# Interface edits in a minibinder against a DUF1652 domain-containing protein

The target was a DUF1652 domain-containing protein from an unclassified Pseudomonas.

Target sequence: MFLSALELRNIIESSFLPKRCQCTLSPDLSMTVKVFADGETDQIDLLKTGIDAQQLNGCREINELIATLRSDLQNHYTEPGNTQGMRKAL

Starting binder sequence: NKKKKTKTIEELVKQFEENAKNLPELTKQLKKLGFSPEQIKSIVKAYIKFLESIFKEIEDLYKENGKDGKKLKKLKKKLKKLKKKLKQ

Backbone model:
């Protein structure tokens, strides 16, 4: 693995500040990233699972992951679920 | 932590040079995505730590093989320059 588990977690979690972010890395090098909604809530704005940390072999690969997570967060923000019947034609 | 290095010094130097060369582009990508200067500094700091780890691996191989340190000194200067730029 390119970076230590601690270093990778620090990069990813700091990438979303001030939003709370939890990054966990399993023994099989599968990574999960949770980005929480603003405020005092456990609501999750982004949940990304099954990230293969073994593929993070260079600065470019990590940069692309960060970019992907940011983009996914934006997409999840625009589609937070059908809580008020706001599901329009997608 | 087993030592499973079959990489040559040439391969490691190429890795160092390629990642170092890419840093300006990667920084530009982060700016385009709206990351703050403080966030970008933290991320680039981690990338420079990666370069340090490659450098140490090259340094170890030079010591192990008793080779001329001219290339190693050149890489060390480049790493120092990147660290100085990060502080600004």
């Amino acid at each position: 693995m390119f970076l230590s588990a601690l270093e990778l977690r620090n990069i990813i979690e700091s990438s979303f500040l001030p939003k709370r972010c939890q990054c966990t890395l399993s023994p099989d090098l599968s990574m999960t990233v949770k980005v929480f909604a603003d405020g005092e809530t456990d609501q999750i704005d982004l949940l990304k699972t099954g990230i293969d940390a073994q593929q993070l072999n260079g600065c470019r690969e990590i940069n692309e992951l960060i970019a992907t997570l940011r983009s996914d967060l934006q997409n999840h923000y625009t589609e937070p679920g059908n809580t008020q019947g706001m599901r329009k034609a997608l | 932590n087993k030592k499973k290095k079959t990489k040559t010094i040439e391969e490691l130097v190429k890795q160092f040079e390629e990642n170092a060369k890419n840093l300006p582009e990667l920084t530009k990508q982060l700016k385009k995505l709206g990351f703050s200067p403080e966030q970008i500094k933290s991320i680039v700091k981690a990338y420079i730590k990666f370069l340090e780890s490659i450098f140490k691996e090259i340094e170890d191989l030079y010591k192990e093989n008793g080779k001329d340190g001219k290339k190693l000194k050149k890489l060390k200067k480049k790493l120092k320059k990147l660290k100085k730029k990060l502080k600004q």

All structures and effects on binding were computed rather than measured.

## Mutant 1

E25L removed a salt bridge to target Arg60. Y47Q replaced a helix 2 tyrosine that lay against target Cys59, Ile62 and Asn63 and hydrogen-bonded to Asn63. With this pair, predicted binding became far worse. No reliable complex emerged, perhaps because glutamine could not fill the ring's space.

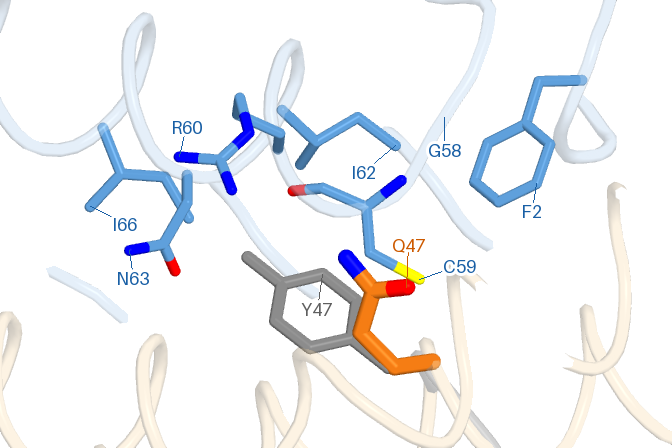
Y47Q is overlaid on the earlier pose near target Cys59, Ile62 and Asn63, with the old side chain gray, the new one orange and target residues blue. Each close-up shows one of several predicted models, with close polar atoms joined by dashes; the text counts only contacts that most of the models share.

## Mutant 2

Y47L alone exchanged the same ring and its hydroxyl for an aliphatic side chain. The mutant was judged a much worse binder in the model. It could not be placed with confidence, suggesting that hydrophobicity alone was insufficient here.

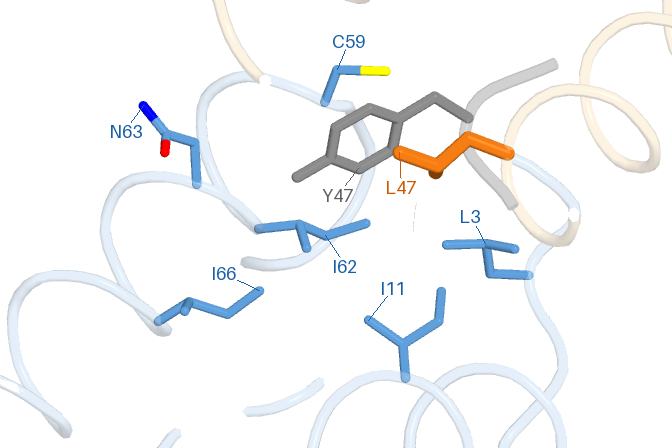
Y47L is shown with target Ile11, Cys59, Ile62 and Asn63.

## Mutant 3

Y47R put a long, charged side chain where the tyrosine had met target Cys59, Ile62 and Asn63. Once it was introduced, predicted binding became far weaker. The binding mode was unresolved, plausibly because burying a charge on this largely nonpolar patch was costly.

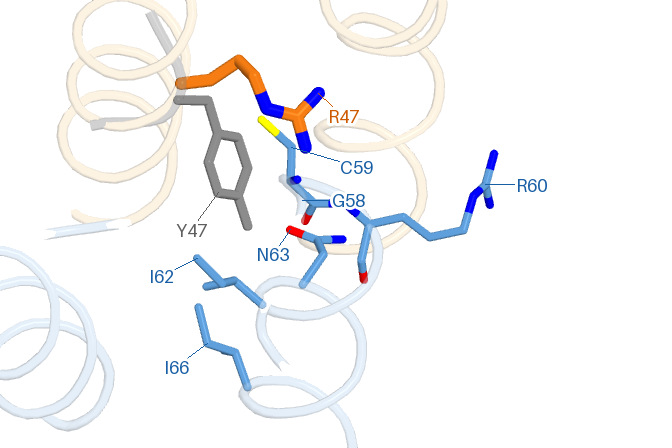
Y47R is overlaid on the earlier pose beside target Cys59, Ile62 and Asn63.

## Mutant 4

E25L, K49N and F50Y altered, respectively, a salt bridge to target Arg60, a glancing contact with Glu7 and packing against Phe2 and Cys59. Following these edits, the target was predicted to be bound far worse than by the incumbent, still the starting design. No dependable pose remained to show which edit was responsible.

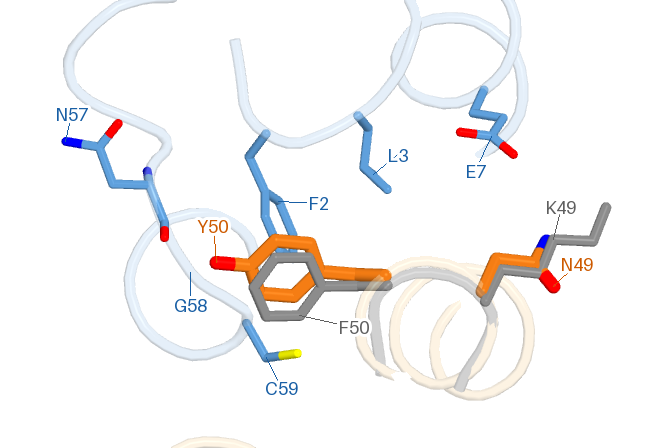
F50Y and K49N are overlaid on the earlier pose near target Phe2, Glu7 and Cys59.

## Mutant 5

F35W enlarged a loop residue resting on target Ser15, Ile66 and Arg70, Q39T shortened one hydrogen-bonded to the target backbone at Ser15 and Leu17, and F50Y recurred. For this combination, modelled binding deteriorated sharply. The complex was poorly defined, with crowding, lost hydrogen bonds and a buried hydroxyl all possible causes.

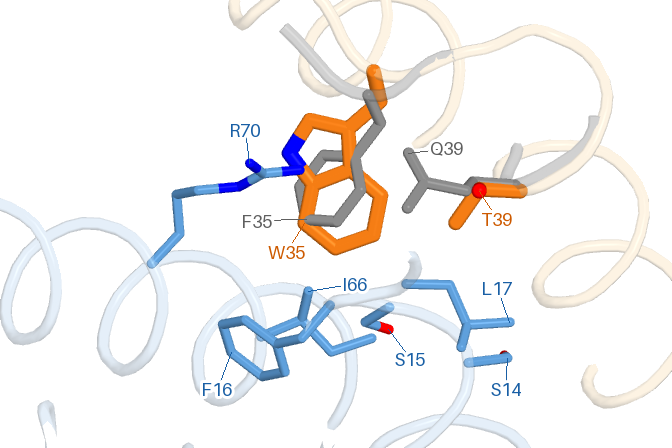
F35W and Q39T are overlaid on the earlier pose near target Ser15, Leu17 and Arg70.

## Mutant 6

E18K changed a residue with no stable partner, and N22D one hydrogen-bonded to target Arg60. L26V shortened a side chain against target Cys59, Arg60 and Asn63, while F35M replaced the ring on Ser15, Ile66 and Arg70. The prediction was a better binder, which became the incumbent.

Binder Lys18 and Asp22 formed salt bridges with target Glu61 and Arg60, respectively, although the lysine also approached the like-charged Arg60. Binder Val26 kept the leucine's contacts, and Met35 gave up target Ile66. Charge pairing may have driven the gain, but no edit was isolated.

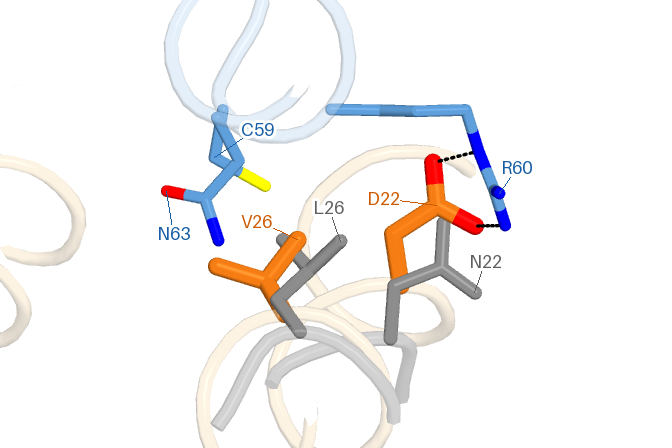
L26V and N22D are shown with target Cys59, Arg60 and Asn63.

## Mutant 7

L33Q placed a polar side chain where leucine had touched target Ala67. Once it was made, predicted binding was neither tighter nor weaker, and the incumbent stayed. The glutamine kept that contact and hydrogen-bonded to target Arg70, but binder Val26 and Tyr47 lost hydrogen bonds to target Asn63, possibly cancelling the benefit.

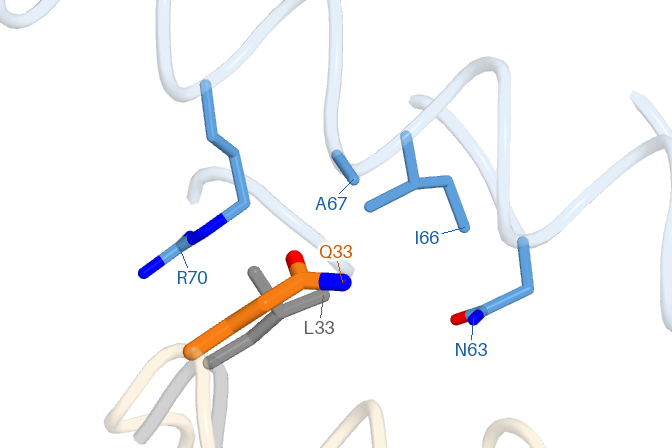
L33Q is shown with target Ala67 and Arg70.

## Mutant 8

V26K altered the residue against target Cys59, Arg60 and Asn63, L33Y the one on Ala67, and I43V one that grazed Ile11. After these edits, the target was expected to be held far less well than by the incumbent. No credible pose was found. Repulsion between binder Lys26 and target Arg60 was one possible cause.

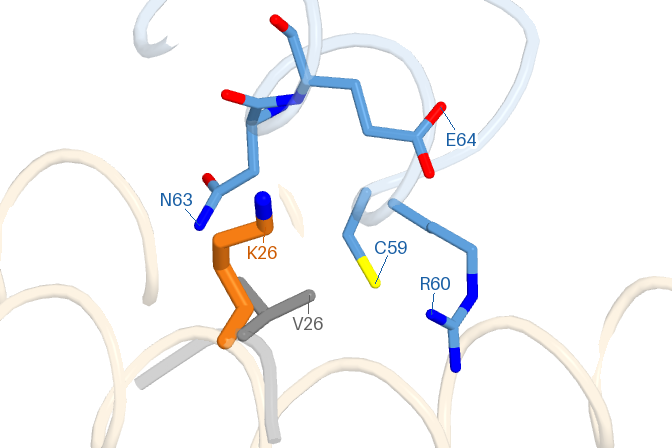
V26K is overlaid on the earlier pose beside target Cys59, Arg60 and Asn63.

## Mutant 9

Q29K changed a residue then only brushing target Asn63. Y47G removed the ring on target Cys59, Ile62 and Asn63, and F50L the ring on Phe2 and Leu3. Here, computed binding became much worse. The binder's placement was uncertain, consistent with earlier losses of the ring at position 47.

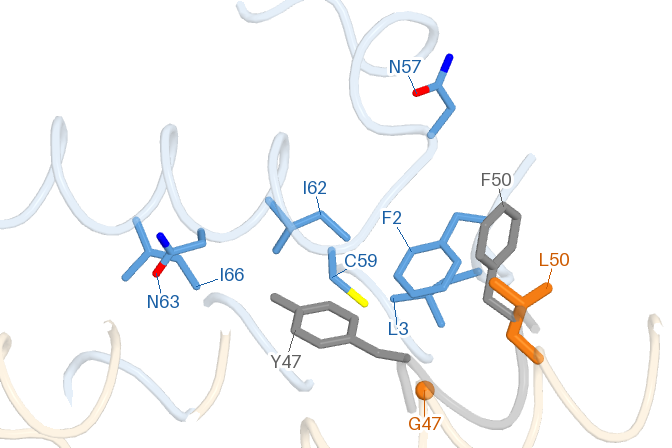
F50L and Y47G are shown with target Phe2, Leu3, Cys59 and Ile62.

## Mutant 10

Y47W and F50I enlarged the first of those two rings and removed the second. The model indicated a roughly neutral change, and neither edit was kept. Binder Trp47 lost the bond to target Asn63 but spread across Phe2, Leu3, Ile11, Gly58, Cys59 and Ile62. Binder Ile50 met target Leu3, Glu7 and Ile11. Broader packing may have offset the lost hydrogen bonding.

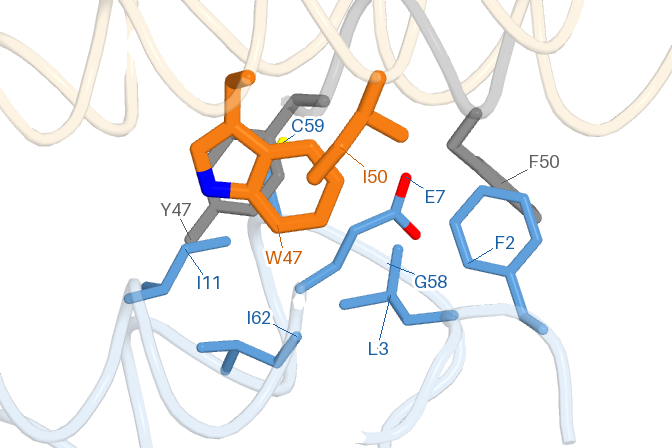
Y47W and F50I are shown with target Phe2, Leu3, Ile11 and Ile62.

## Mutant 11

Q15M replaced a glutamine that skimmed target Asn57, and F50M the ring against target Phe2 and Leu3. With both introduced, the design became a tighter predicted binder and the new incumbent. Binder Met15 and Ser53 packed against target Phe2, while binder Met50 spanned target Phe2, Leu3, Gly58 and Cys59. Flexible nonpolar chains probably fitted this patch well, though their contributions were not separated.

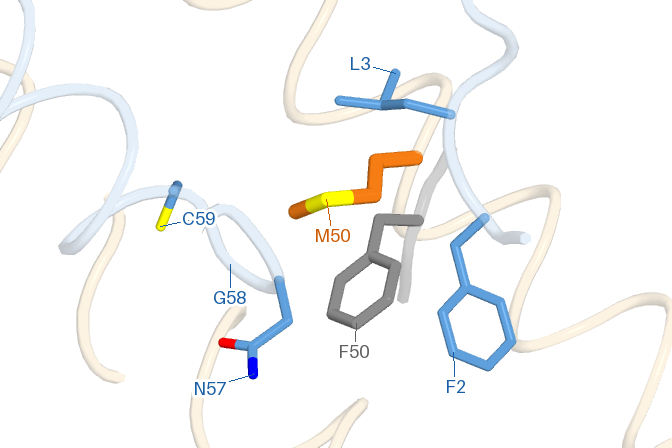
F50M is shown with target Phe2, Leu3, Gly58 and Cys59.

## Mutant 12

K14A changed a residue without lasting contacts, Y47L the tyrosine that now also reached target Ile11, and S53G a serine packed and hydrogen-bonded against target Phe2. Following these edits, predicted binding fell below the incumbent's. Binder Leu47 retained only target Cys59, the glycine hardly reached Phe2, and the salt bridges to target Arg60 disappeared. Reduced packing was a likely cause, in line with mutant 2.

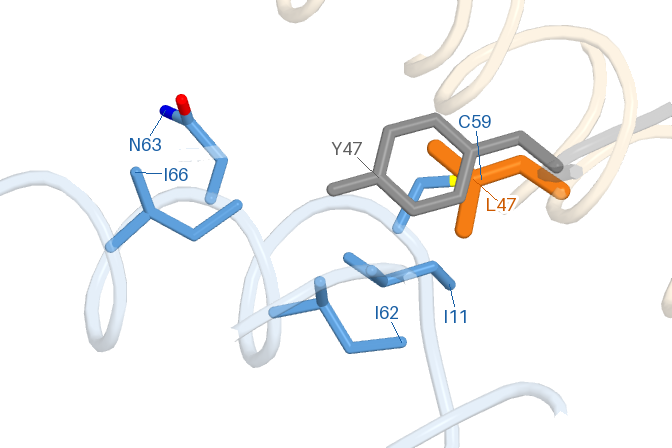
Y47L is shown with target Ile11, Cys59, Ile62 and Asn63.

## Mutant 13

E25G removed a glutamate paired with target Arg60. In this case, modelled binding stayed about where it was, and the edit was dropped. Glycine made no stable contact, but binder Asp22 added packing against target Arg60, suggesting that the aspartate was a sufficient partner.

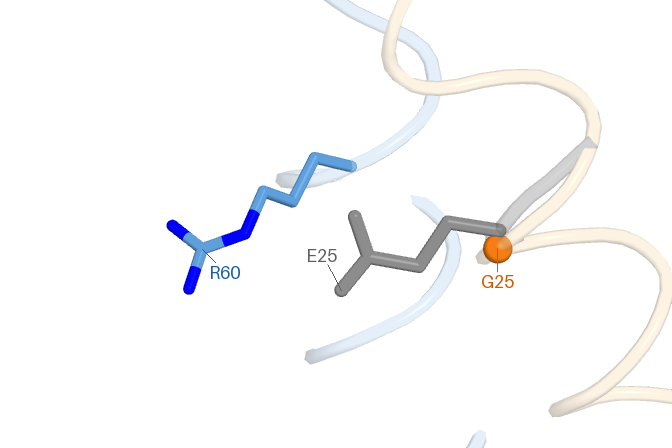
E25G is shown with target Arg60.

## Mutant 14

Y47F deleted the hydroxyl bonded to target Asn63, and M50I replaced the methionine spanning target Phe2, Leu3, Gly58 and Cys59. The result was predicted to be a worse binder. Binder Phe47 kept its nonpolar contacts but lost target Asn63, and binder Ile50 reached only target Phe2 and Leu3. Unlike in mutant 10, no larger ring was present to compensate, which may explain the decline.

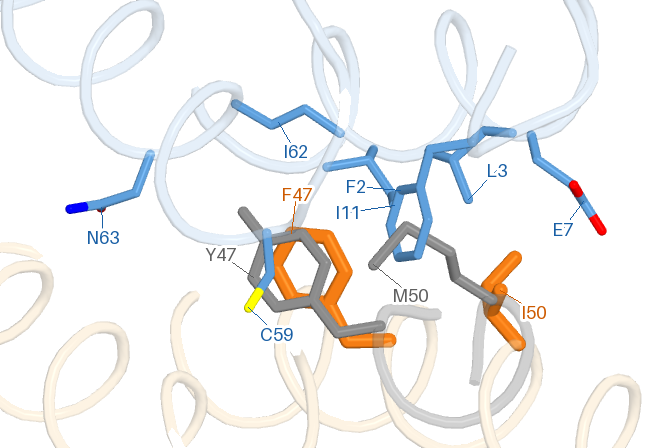
Y47F and M50I are shown with target Phe2, Leu3, Cys59 and Asn63.

## Mutant 15

S42F enlarged a helix 2 serine in marginal contact with target Ser14. Once it was in place, predicted binding became tighter, and the edit was carried forward. The ring lay against target Asn10 and Ser14, probably covering helix surface that serine was too small to reach.

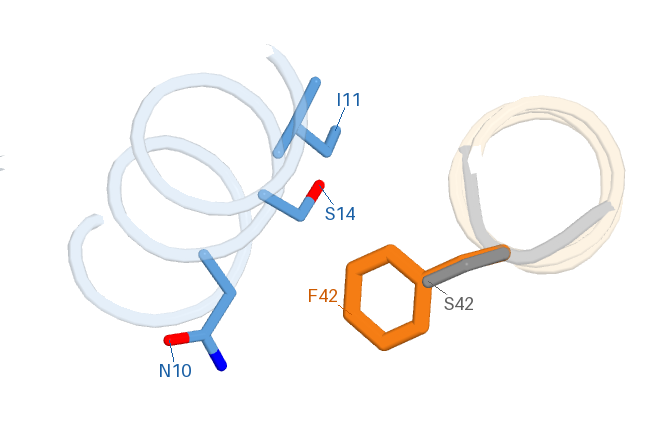
S42F is shown with target Asn10, Ile11 and Ser14.

## Mutant 16

T8R and L51I changed residues with no persistent target contact, and M35L the loop residue on target Ser15 and Arg70. Following these edits, the target was predicted to be bound better, and this mutant became the incumbent. Binder Arg8 only grazed target Phe2, the leucine kept the methionine's partners, and binder Ile51 stayed off the interface. These contacts did not explain the gain.

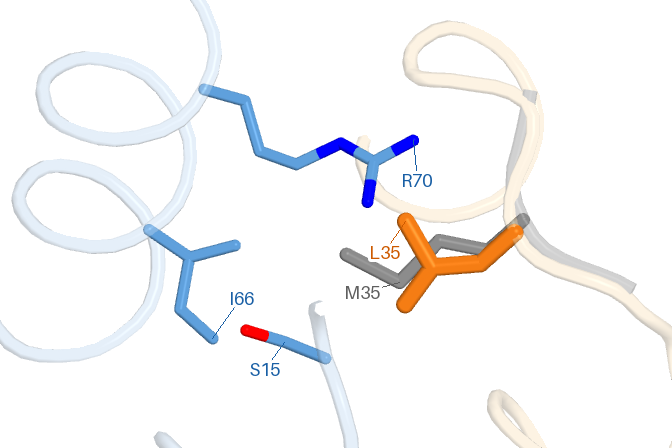
M35L is shown with target Ser15, Ile66 and Arg70.

## Mutant 17

V26L restored the original residue against target Cys59, Arg60 and Asn63. With this reversion, computed binding was essentially unchanged, so valine stayed. Leucine touched the same residues while nearby contacts were both gained and lost, suggesting that either side chain suited the site.

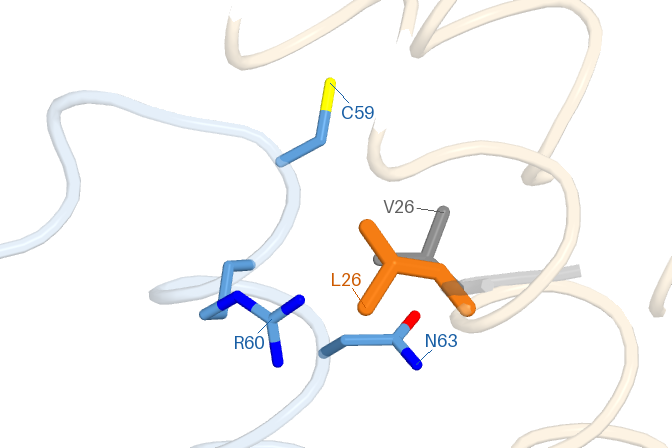
V26L is shown with target Cys59, Arg60 and Asn63.

## Mutant 18

I43T replaced an isoleucine against target Ile11 and Ser15, and I54F another against target Phe2. The prediction was a weaker binder. Binder Thr43 scarcely reached target Ile11. Binder Phe54 still met target Phe2, but binder Leu12 and Ser53 no longer did. Poorer packing at either site could have been responsible.

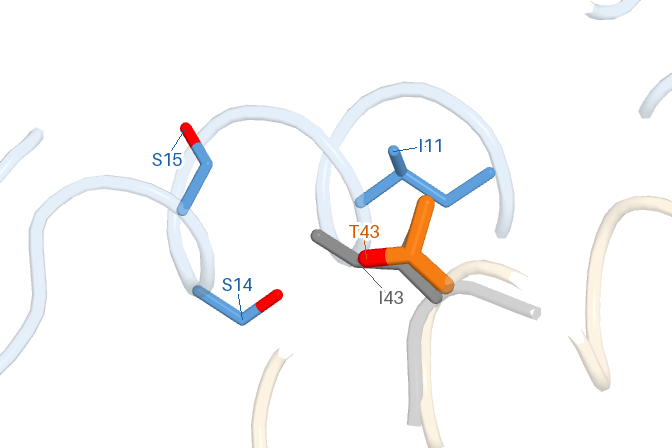
I43T is shown with target Ile11, Ser14 and Ser15.

## Final design and target preferences

Mutant 16 was the best overall and was predicted to bind far better than the starting design. Its net edits were T8R, Q15M, E18K, N22D, L26V, F35L, S42F, F50M and L51I.

Final sequence: NKKKKTKRIEELVKMFEKNAKDLPEVTKQLKKLGLSPEQIKFIVKAYIKMIESIFKEIEDLYKENGKDGKKLKKLKKKLKKLKKKLKQ

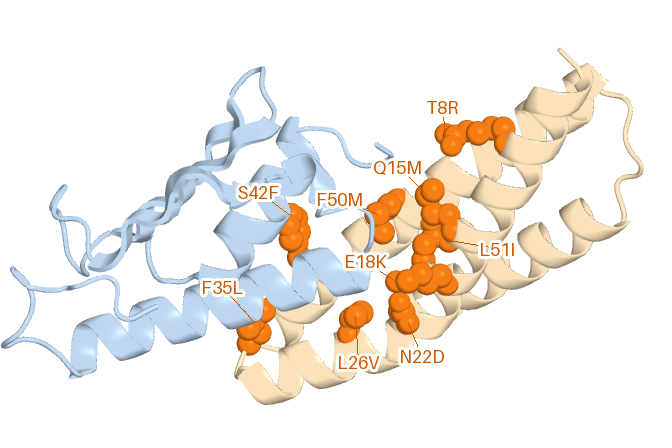
The final complex is shown with the target pale blue, the binder pale orange and side chains differing from the start as orange spheres.

The predictions favored a large aromatic residue at binder position 47, where tyrosine covered target Ile11, Cys59 and Ile62 and hydrogen-bonded to Asn63. Tryptophan was tolerated alongside F50I. They also favored nonpolar packing around target Phe2, supplied by binder Met15, Met50, Leu12 and Ile54, and a phenylalanine at binder position 42 over target Asn10 and Ser14, the only gain traced to a single edit.

The preferred designs paired binder Asp22 and Lys18 with target Arg60 and Glu61, leaving binder Glu25 dispensable. They kept aliphatic side chains at binder positions 26, 35 and 43, and hydrogen bonds from binder Asn19 and Gln39 to the target backbone. The predictions argued most clearly against nonaromatic residues at binder position 47. Less certainly, because these appeared only with other edits, they disfavored lysine at 26, tryptophan at 35, smaller residues at 43 and tyrosine at 50.